A nanobody against LYR motif-containing protein 2

Let us begin with a tryptophan. It sits on a helix of our target, LYR motif-containing protein 2 from Panpulmonata, and offers a binder both a broad aromatic face and a ring nitrogen that can donate a hydrogen bond. Our binder is a nanobody of 122 residues.

The target, possibly one domain of the full protein: MSYKTLKQFILRSEVLKLYRSFLRLSYKVEDKARRKELQYWIRSDFDSNKNHTEEEVIKMAISRGKLSLRELEQTIMIAK

The starting nanobody: QVQLQESGGGLVQAGGSLRLSCAASGNTSSIVMSGWYRQAPGKEREFVASILKDGEAVYADSVKGRFTISRDNAKNTVYLQMNSLKPEDTAVYYCAVSSDKLFLVGGQNEYWGQGTQVTVSS

Modelled complex:
Amino acid sequence: MSYKTLKQFILRSEVLKLYRSFLRLSYKVEDKARRKELQYWIRSDFDSNKNHTEEEVIKMAISRGKLSLRELEQTIMIAK
Amino acid sequence: QVQLQESGGGLVQAGGSLRLSCAASGNTSSIVMSGWYRQAPGKEREFVASILKDGEAVYADSVKGRFTISRDNAKNTVYLQMNSLKPEDTAVYYCAVSSDKLFLVGGQNEYWGQGTQVTVSS
Repeated sequence: MSYKTLKQFILRSEVLKLYRSFLRLSYKVEDKARRKELQYWIRSDFDSNKNHTEEEVIKMAISRGKLSLRELEQTIMIAK
Repeated sequence: QVQLQESGGGLVQAGGSLRLSCAASGNTSSIVMSGWYRQAPGKEREFVASILKDGEAVYADSVKGRFTISRDNAKNTVYLQMNSLKPEDTAVYYCAVSSDKLFLVGGQNEYWGQGTQVTVSS
């Protein structure tokens, strides 16, 4: 509790930052129904990250999420 | 190039159940995502549920816990099991499929069914 590490706080901040980046990207989808679907998928991915308690697992999820963000951005650009 | 046929709609009392089916035919081998949307009169179309080829699924908050999406790869068919139906579930339900991992704004890689009416009476 009081000695929860600074590392855990920093990792939580990075997960939230990544979540916000995915949400920001989702608003490039103009169709409201499709945008909501994408947001439900984003929420599903990040809900599993909230349950991660080990530092190494959280780091892997953050690294994986940054890869997924780039892939999603490219998918949206192609659909345009 | 892909044709979709929804079935299973109808009239049901509140608290009842229905199972919608969406049979795909044509060039179905590239389909990686299937889903259901709905539109009530005078409302915008809304997302209901979608499922990836690997079985992962997501649901709109309004239906989570009551609706279950599933797929039968051998029959190229996607199902929507709707339990505990409410009058606000009344809508035309549309099946959609895509060769893209996510349904995105309009695309040459997605196909839509004609819709099936679901009416839930109080």

Numbering is sequential along each chain and follows no antibody scheme. Every structure and outcome here comes from computation, and none from experiment.

That tryptophan is the target's Trp41, with Glu37 and Tyr40 nearby on the same helix. The nanobody covers this patch with CDR1, CDR2 and part of its framework, while CDR3 reaches the target's Arg34 and Leu72. Substitutions are always in the binder, and each mutant is built on and compared with the best design so far, the incumbent.

1. We start with Glu56Ser + Val105Ser. Glu56, in CDR2, lies against the target's Trp41, and Val105, in CDR3, grazes its Arg34. The mutant ranks far lower. The model cannot place it on the target with confidence, so there are no new contacts to inspect. Both side chains shrink, and lost cover over the tryptophan is one plausible cause.

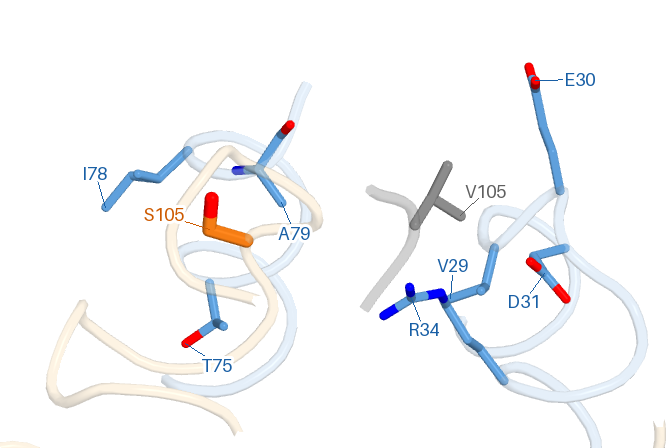
Val105Ser on the incumbent's pose near the target's Asp31, Arg34 and Thr75, with the old side chain gray, the new one orange and target residues blue. Each close-up shows one of several predicted models, with close polar atoms joined by dashes; some don't hold up in repeat predictions, and the text doesn't count them.

2. Ser99Leu + Leu104Ile changes two CDR3 residues, neither in steady contact with the target. Predicted affinity decreases sharply, and no reliable pose emerges. The contacts do not explain this, though a change in the loop's shape might.

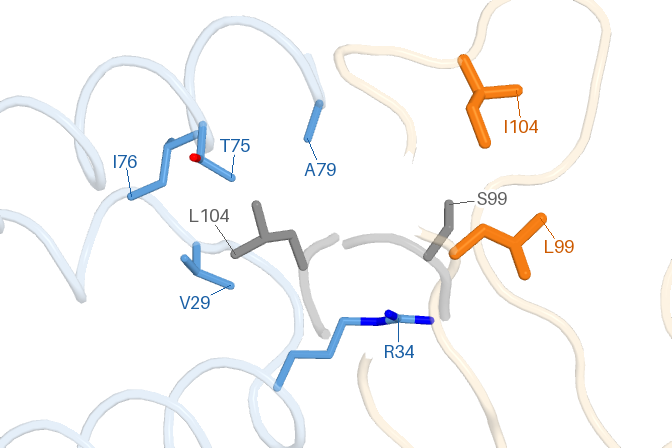
Ser99Leu and Leu104Ile on the incumbent's pose, with the target's Val29, Arg34 and Ile76.

3. In Met33Asn + Leu104Asp, the CDR1 methionine rests on the target's Trp41, while Leu104 has no regular partner. The pair is predicted to be very harmful, leaving the binding position uncertain. A short, polar asparagine is probably a poor substitute for methionine against an aromatic ring, but the new charge in CDR3 could also contribute.

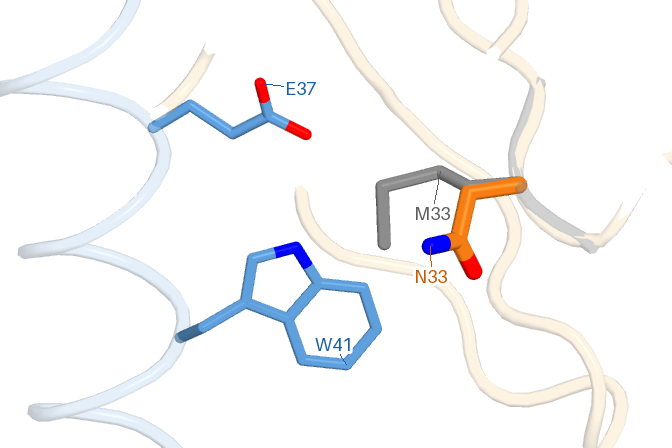
Met33Asn on the incumbent's pose, beside the target's Glu37 and Trp41.

4. Ala57Asp + Tyr59Glu alters two CDR2 residues that only brush the target, at Trp41 and Tyr40 respectively. This mutant ranks far below the incumbent and finds no convincing orientation. Two added negative charges may sit badly near a target helix that already carries Glu37 and Asp45.

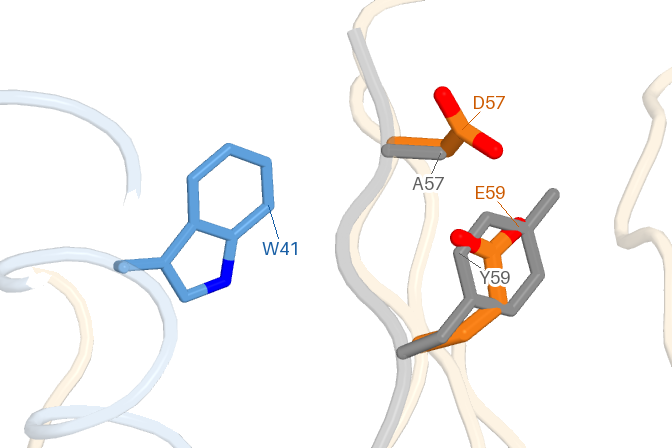
Ala57Asp and Tyr59Glu on the incumbent's pose, with the target's Trp41.

5. Now take Ser50Asn + Tyr59Phe. Ser50, in CDR2, hydrogen-bonds to the target's Glu37 and Trp41, and Tyr59 skims its Tyr40. The change is predicted to weaken binding greatly, with no dependable model of the complex. Asparagine can make hydrogen bonds too, but it may be too large to make them where the serine hydroxyl does.

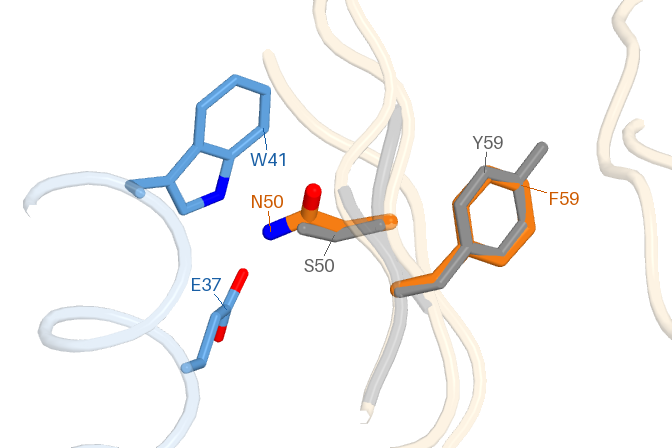
Ser50Asn and Tyr59Phe on the incumbent's pose, near the target's Glu37 and Trp41.

6. Val58Gly + Phe103Thr replaces a CDR2 valine that packs against the target's Tyr40 and Trp41, and a CDR3 phenylalanine in slight contact with its Arg34 and Glu37. Predicted affinity falls steeply, and the pose is unresolved. Glycine leaves no side chain to meet the two rings, which may matter, although CDR3 loses an aromatic group at the same time.

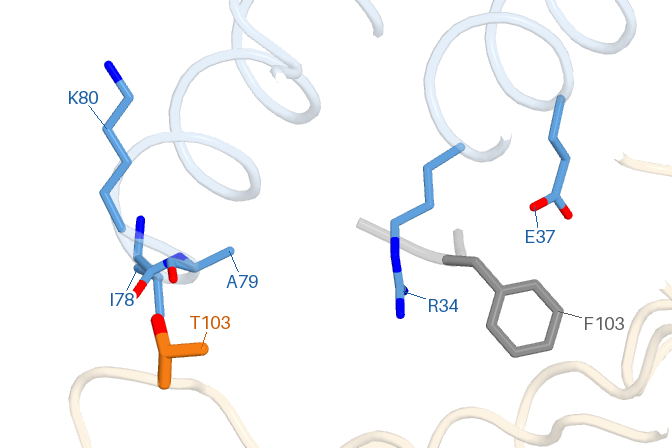
Phe103Thr on the incumbent's pose, with the target's Arg34 and Glu37.

7. Ser50Phe + Leu104Ile revisits the serine bonded to the target's Glu37 and Trp41, along with the leucine that lacks a steady contact. It ranks much lower, without a trustworthy pose. Phenylalanine cannot replace the hydroxyl's bonds and probably crowds the site. Leu104Ile also appears in mutant 2, however, so it remains a suspect.

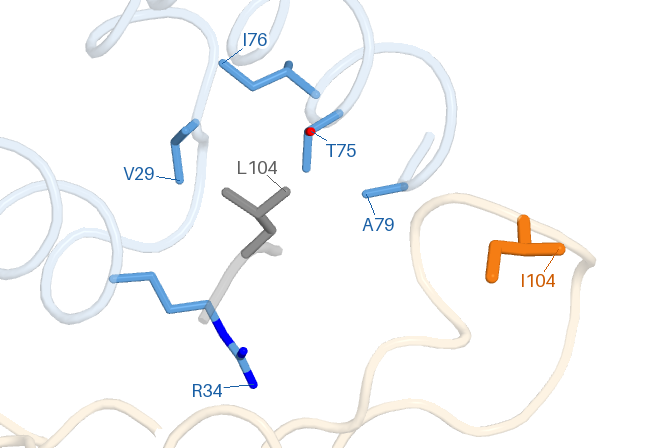
Leu104Ile on the incumbent's pose, near the target's Val29, Arg34 and Ile76.

8. Ala57Trp + Leu104Ala enlarges a residue at the fringe of the target's Trp41 and trims the largely unengaged CDR3 leucine. The combination is predicted to be severely harmful, and no clear docking arrangement results. The old contacts are too slight to tell us why.

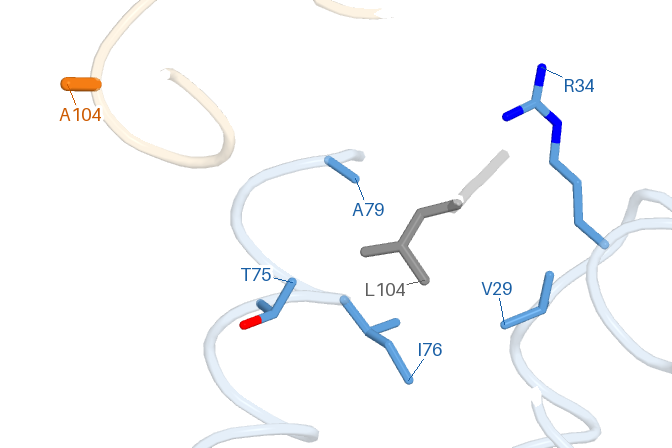
Leu104Ala on the incumbent's pose, with the target's Val29, Arg34 and Thr75.

9. With Val58Leu + Tyr59Phe, we return to the valine against the target's Tyr40 and Trp41, and to its neighbour at the edge of Tyr40. Predicted affinity drops a long way, and the model settles on no pose. Since mutants with glycine and with leucine both fare badly, position 58 may need something close to valine's size and shape.

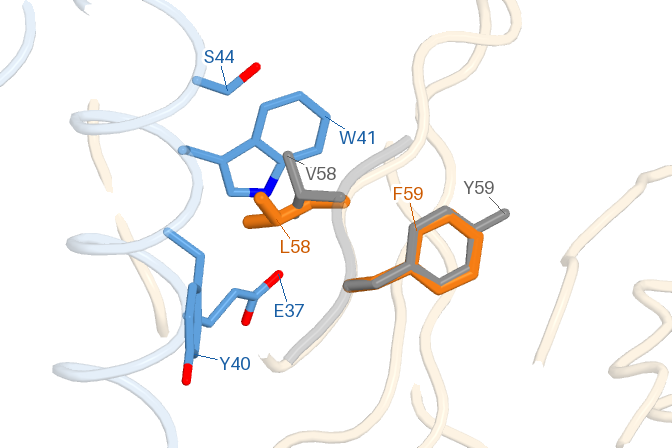
Val58Leu and Tyr59Phe on the incumbent's pose, beside the target's Tyr40 and Trp41.

10. Ser50Leu + Phe103Tyr exchanges the serine that links to the target's Glu37 and Trp41, and adds a hydroxyl to the ring near its Arg34 and Glu37. The mutant ranks far lower and cannot be positioned reliably. Three larger replacements for Ser50 have now accompanied large losses, each with a different partner, which suggests that the small hydroxyl matters.

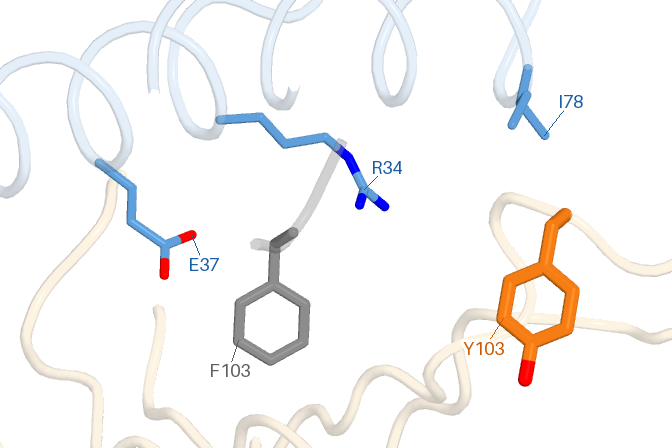
Phe103Tyr on the incumbent's pose, near the target's Arg34 and Glu37.

11. Leu104Glu + Glu110Arg puts a charge on a CDR3 position with no steady contact and reverses the charge of Glu110, which forms a salt bridge with the target's Arg34. This is predicted to weaken binding severely, and no credible complex appears. Turning an attraction into a repulsion between two arginines is a likely contributor.

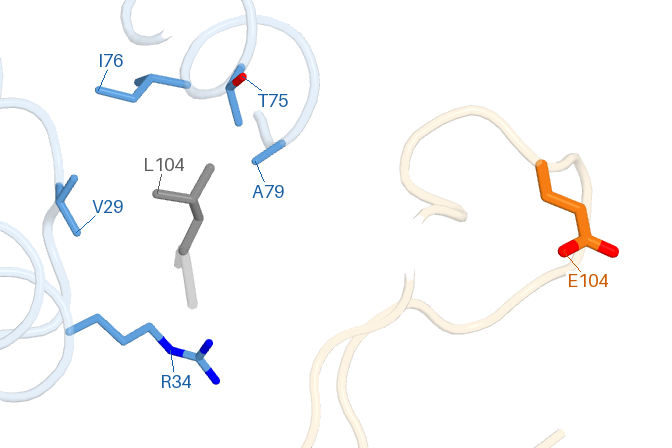
Leu104Glu on the incumbent's pose, with the target's Val29, Arg34 and Ala79.

12. Met33Leu + Leu52Gln changes one residue in CDR1 and one in CDR2, both lying against the target's Trp41. The mutant ranks higher, and both substitutions go forward in a new incumbent. Leu33 and Gln52 each keep the tryptophan contact, and the binder's Lys101 now meets the target's Thr75. CDR3 appears to shift, with Phe103 now against the target's Leu38 and Leu72. A better fit around Trp41 may be responsible, but we cannot divide the credit.

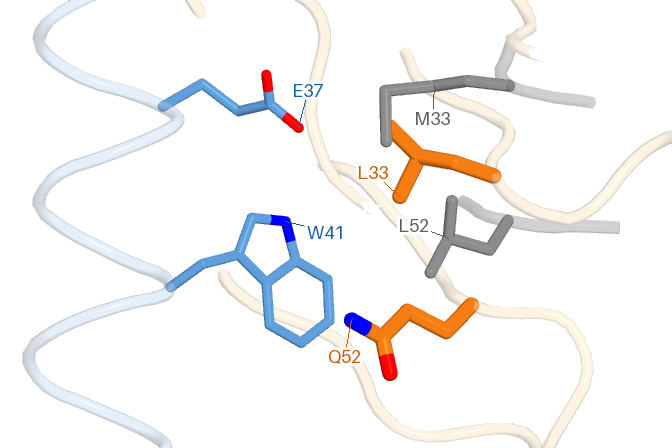
Met33Leu and Leu52Gln, with the target's Glu37 and Trp41.

13. In Tyr59Phe + Lys101Ser, the tyrosine grazes the target's Tyr40 and the CDR3 lysine rests on its Thr75. The pair is predicted to be harmless but no real help, so the incumbent stays. Phe59 remains peripheral, Ser101 hardly reaches Thr75, and the binder's Leu104 gains a backbone hydrogen bond to the target's Arg34. Because Tyr59Phe is tolerated here, suspicion in mutants 5 and 9 falls more on positions 50 and 58, though the background differs.

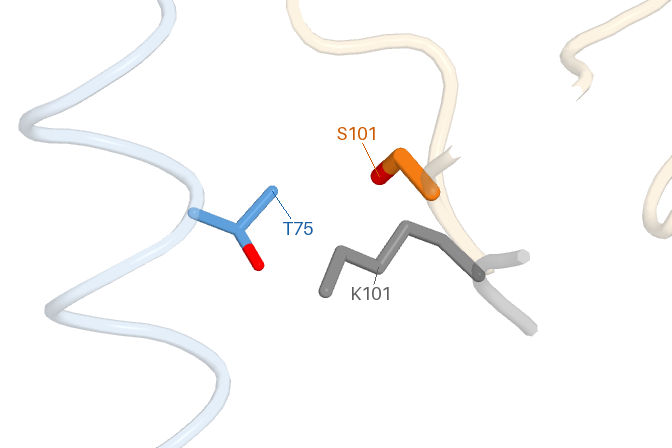
Lys101Ser beside the target's Thr75.

14. Next is Gln52Arg + Phe103Tyr. The glutamine sits on the target's Trp41, and the phenylalanine on its Leu38 and Leu72. Predicted affinity increases, and this becomes the incumbent. Arg52 stays on Trp41 and adds a salt bridge to the target's Asp45, while Tyr103 packs against Leu38 and Trp41 and hydrogen-bonds to the same aspartate. Arginine seems well suited to a ring with an acid beside it, though either substitution could supply the gain. Phe103Tyr is also in mutant 10, which points further toward Ser50Leu as the problem there.

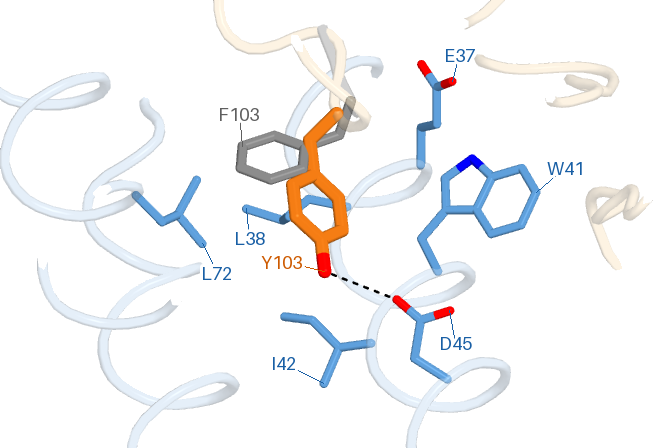
Phe103Tyr among the target's Leu38, Trp41, Asp45 and Leu72.

15. Arg52Pro + Glu56Gly replaces two CDR2 residues on the target's Trp41, the first paired with its Asp45 and the second close to that like charge. The mutant ranks far lower. Neither new residue holds a steady contact. The binder's Leu33 also loses Trp41, and its Asp61 loses a hydrogen bond to Tyr40. Any relief of repulsion is apparently outweighed by uncovering the tryptophan and breaking the salt bridge, and proline and glycine may distort the loop as well.

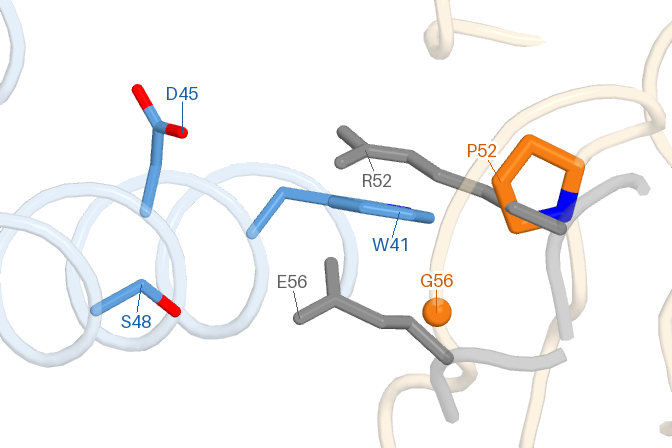
Arg52Pro and Glu56Gly, with the target's Trp41, Asp45 and Ser48.

16. Leu102Tyr + Leu104Met changes two CDR3 leucines. In the incumbent, Leu102 just reaches the target's Trp41 and Leu104 lies against its Glu37. The pair is predicted to strengthen binding and is carried forward. Tyr102 packs against the target's Leu38 and Leu72, while Met104 rests on Glu37 and makes backbone hydrogen bonds to Arg34 and Glu37. The binder's Tyr103 gives up Trp41 and Asp45, and its Lys101 leaves Thr75. The loop seems to find a better seat overall, with a large ring on the hydrophobic patch.

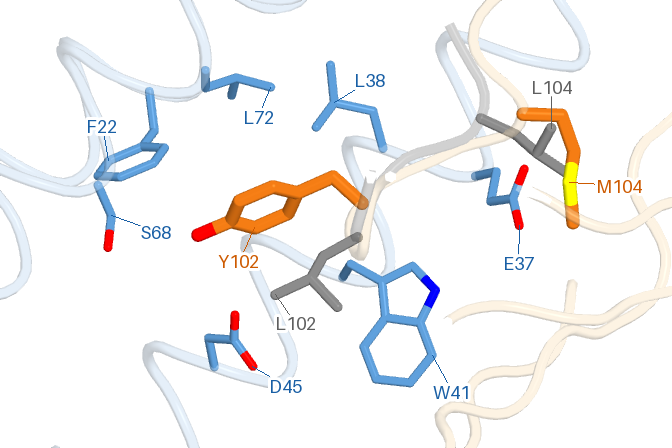
Leu102Tyr and Leu104Met, with the earlier binder laid onto the new pose, near the target's Glu37, Leu38 and Leu72.

17. Asp100Ser + Asn109Tyr alters a CDR3 aspartate that brushes the target's Thr75 and an asparagine with no steady partner. Predicted affinity decreases, and the incumbent stands. Ser100 makes no lasting contact. Tyr109 packs against the target's Arg34 and Glu37 and hydrogen-bonds to Glu37, but the binder's framework Tyr37 loses its packing on both. The new ring may simply displace a useful contact.

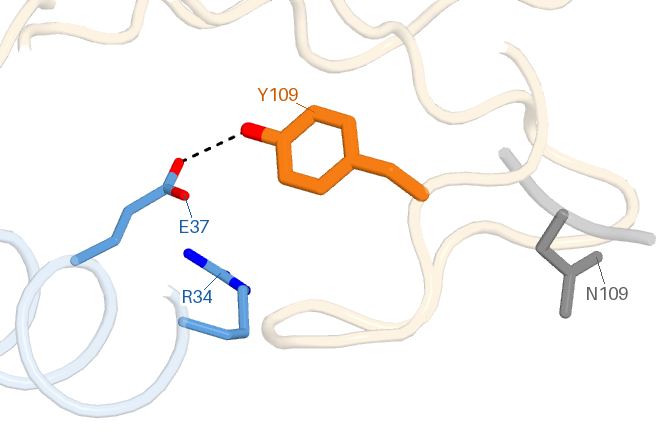
Asn109Tyr, with the earlier binder laid onto the new pose, beside the target's Arg34 and Glu37.

The best design is therefore mutant 16, which differs from the start by Met33Leu + Leu52Arg + Leu102Tyr + Phe103Tyr + Leu104Met. It ranks far higher than the starting nanobody, although its predicted interface is only moderately confident.

Its sequence: QVQLQESGGGLVQAGGSLRLSCAASGNTSSIVLSGWYRQAPGKEREFVASIRKDGEAVYADSVKGRFTISRDNAKNTVYLQMNSLKPEDTAVYYCAVSSDKYYMVGGQNEYWGQGTQVTVSS

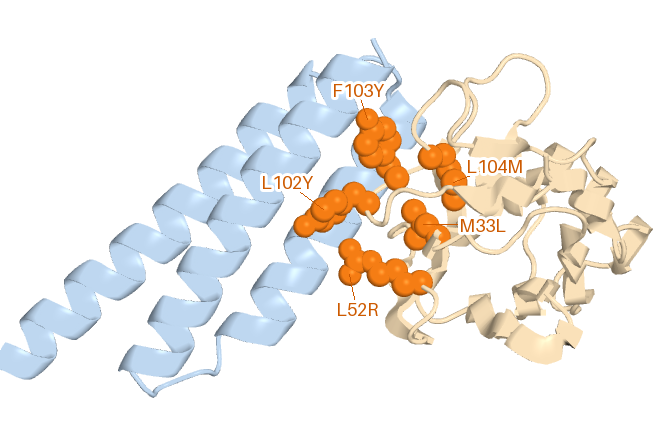
The whole final complex, with the target pale blue, the binder pale orange and the side chains that differ from the start as orange spheres.

So what does this target want? Since every substitution comes with a partner, advice on single positions is inference. The predictions favor keeping its Trp41 covered, with a hydrophobic residue such as leucine at binder position 33, a compact valine at 58 and a long side chain at 56. They favor serine at 50 to hydrogen-bond with the target's Glu37 and Trp41, and arginine at 52 to lie on the ring and reach Asp45.

In CDR3, the predictions favor tyrosines at 102 and 103, which together cover the target's Val29, Leu38, Leu72 and Ile76. Methionine at 104 lies against the target's Glu37, and glutamate at 110 pairs with its Arg34. The favored design also keeps its framework contacts: Tyr37 and Phe47 on the target's Glu37, Arg45 paired with its Asp31, and Ala60 and Asp61 on its Tyr40.

The predictions argue against enlarging binder position 50, resizing 58, stripping the side chains at 52 and 56, adding acids to CDR2 or reversing the charge at 110. They also caution against a bulky residue at 109, whose new contacts may come at the expense of those the framework already makes.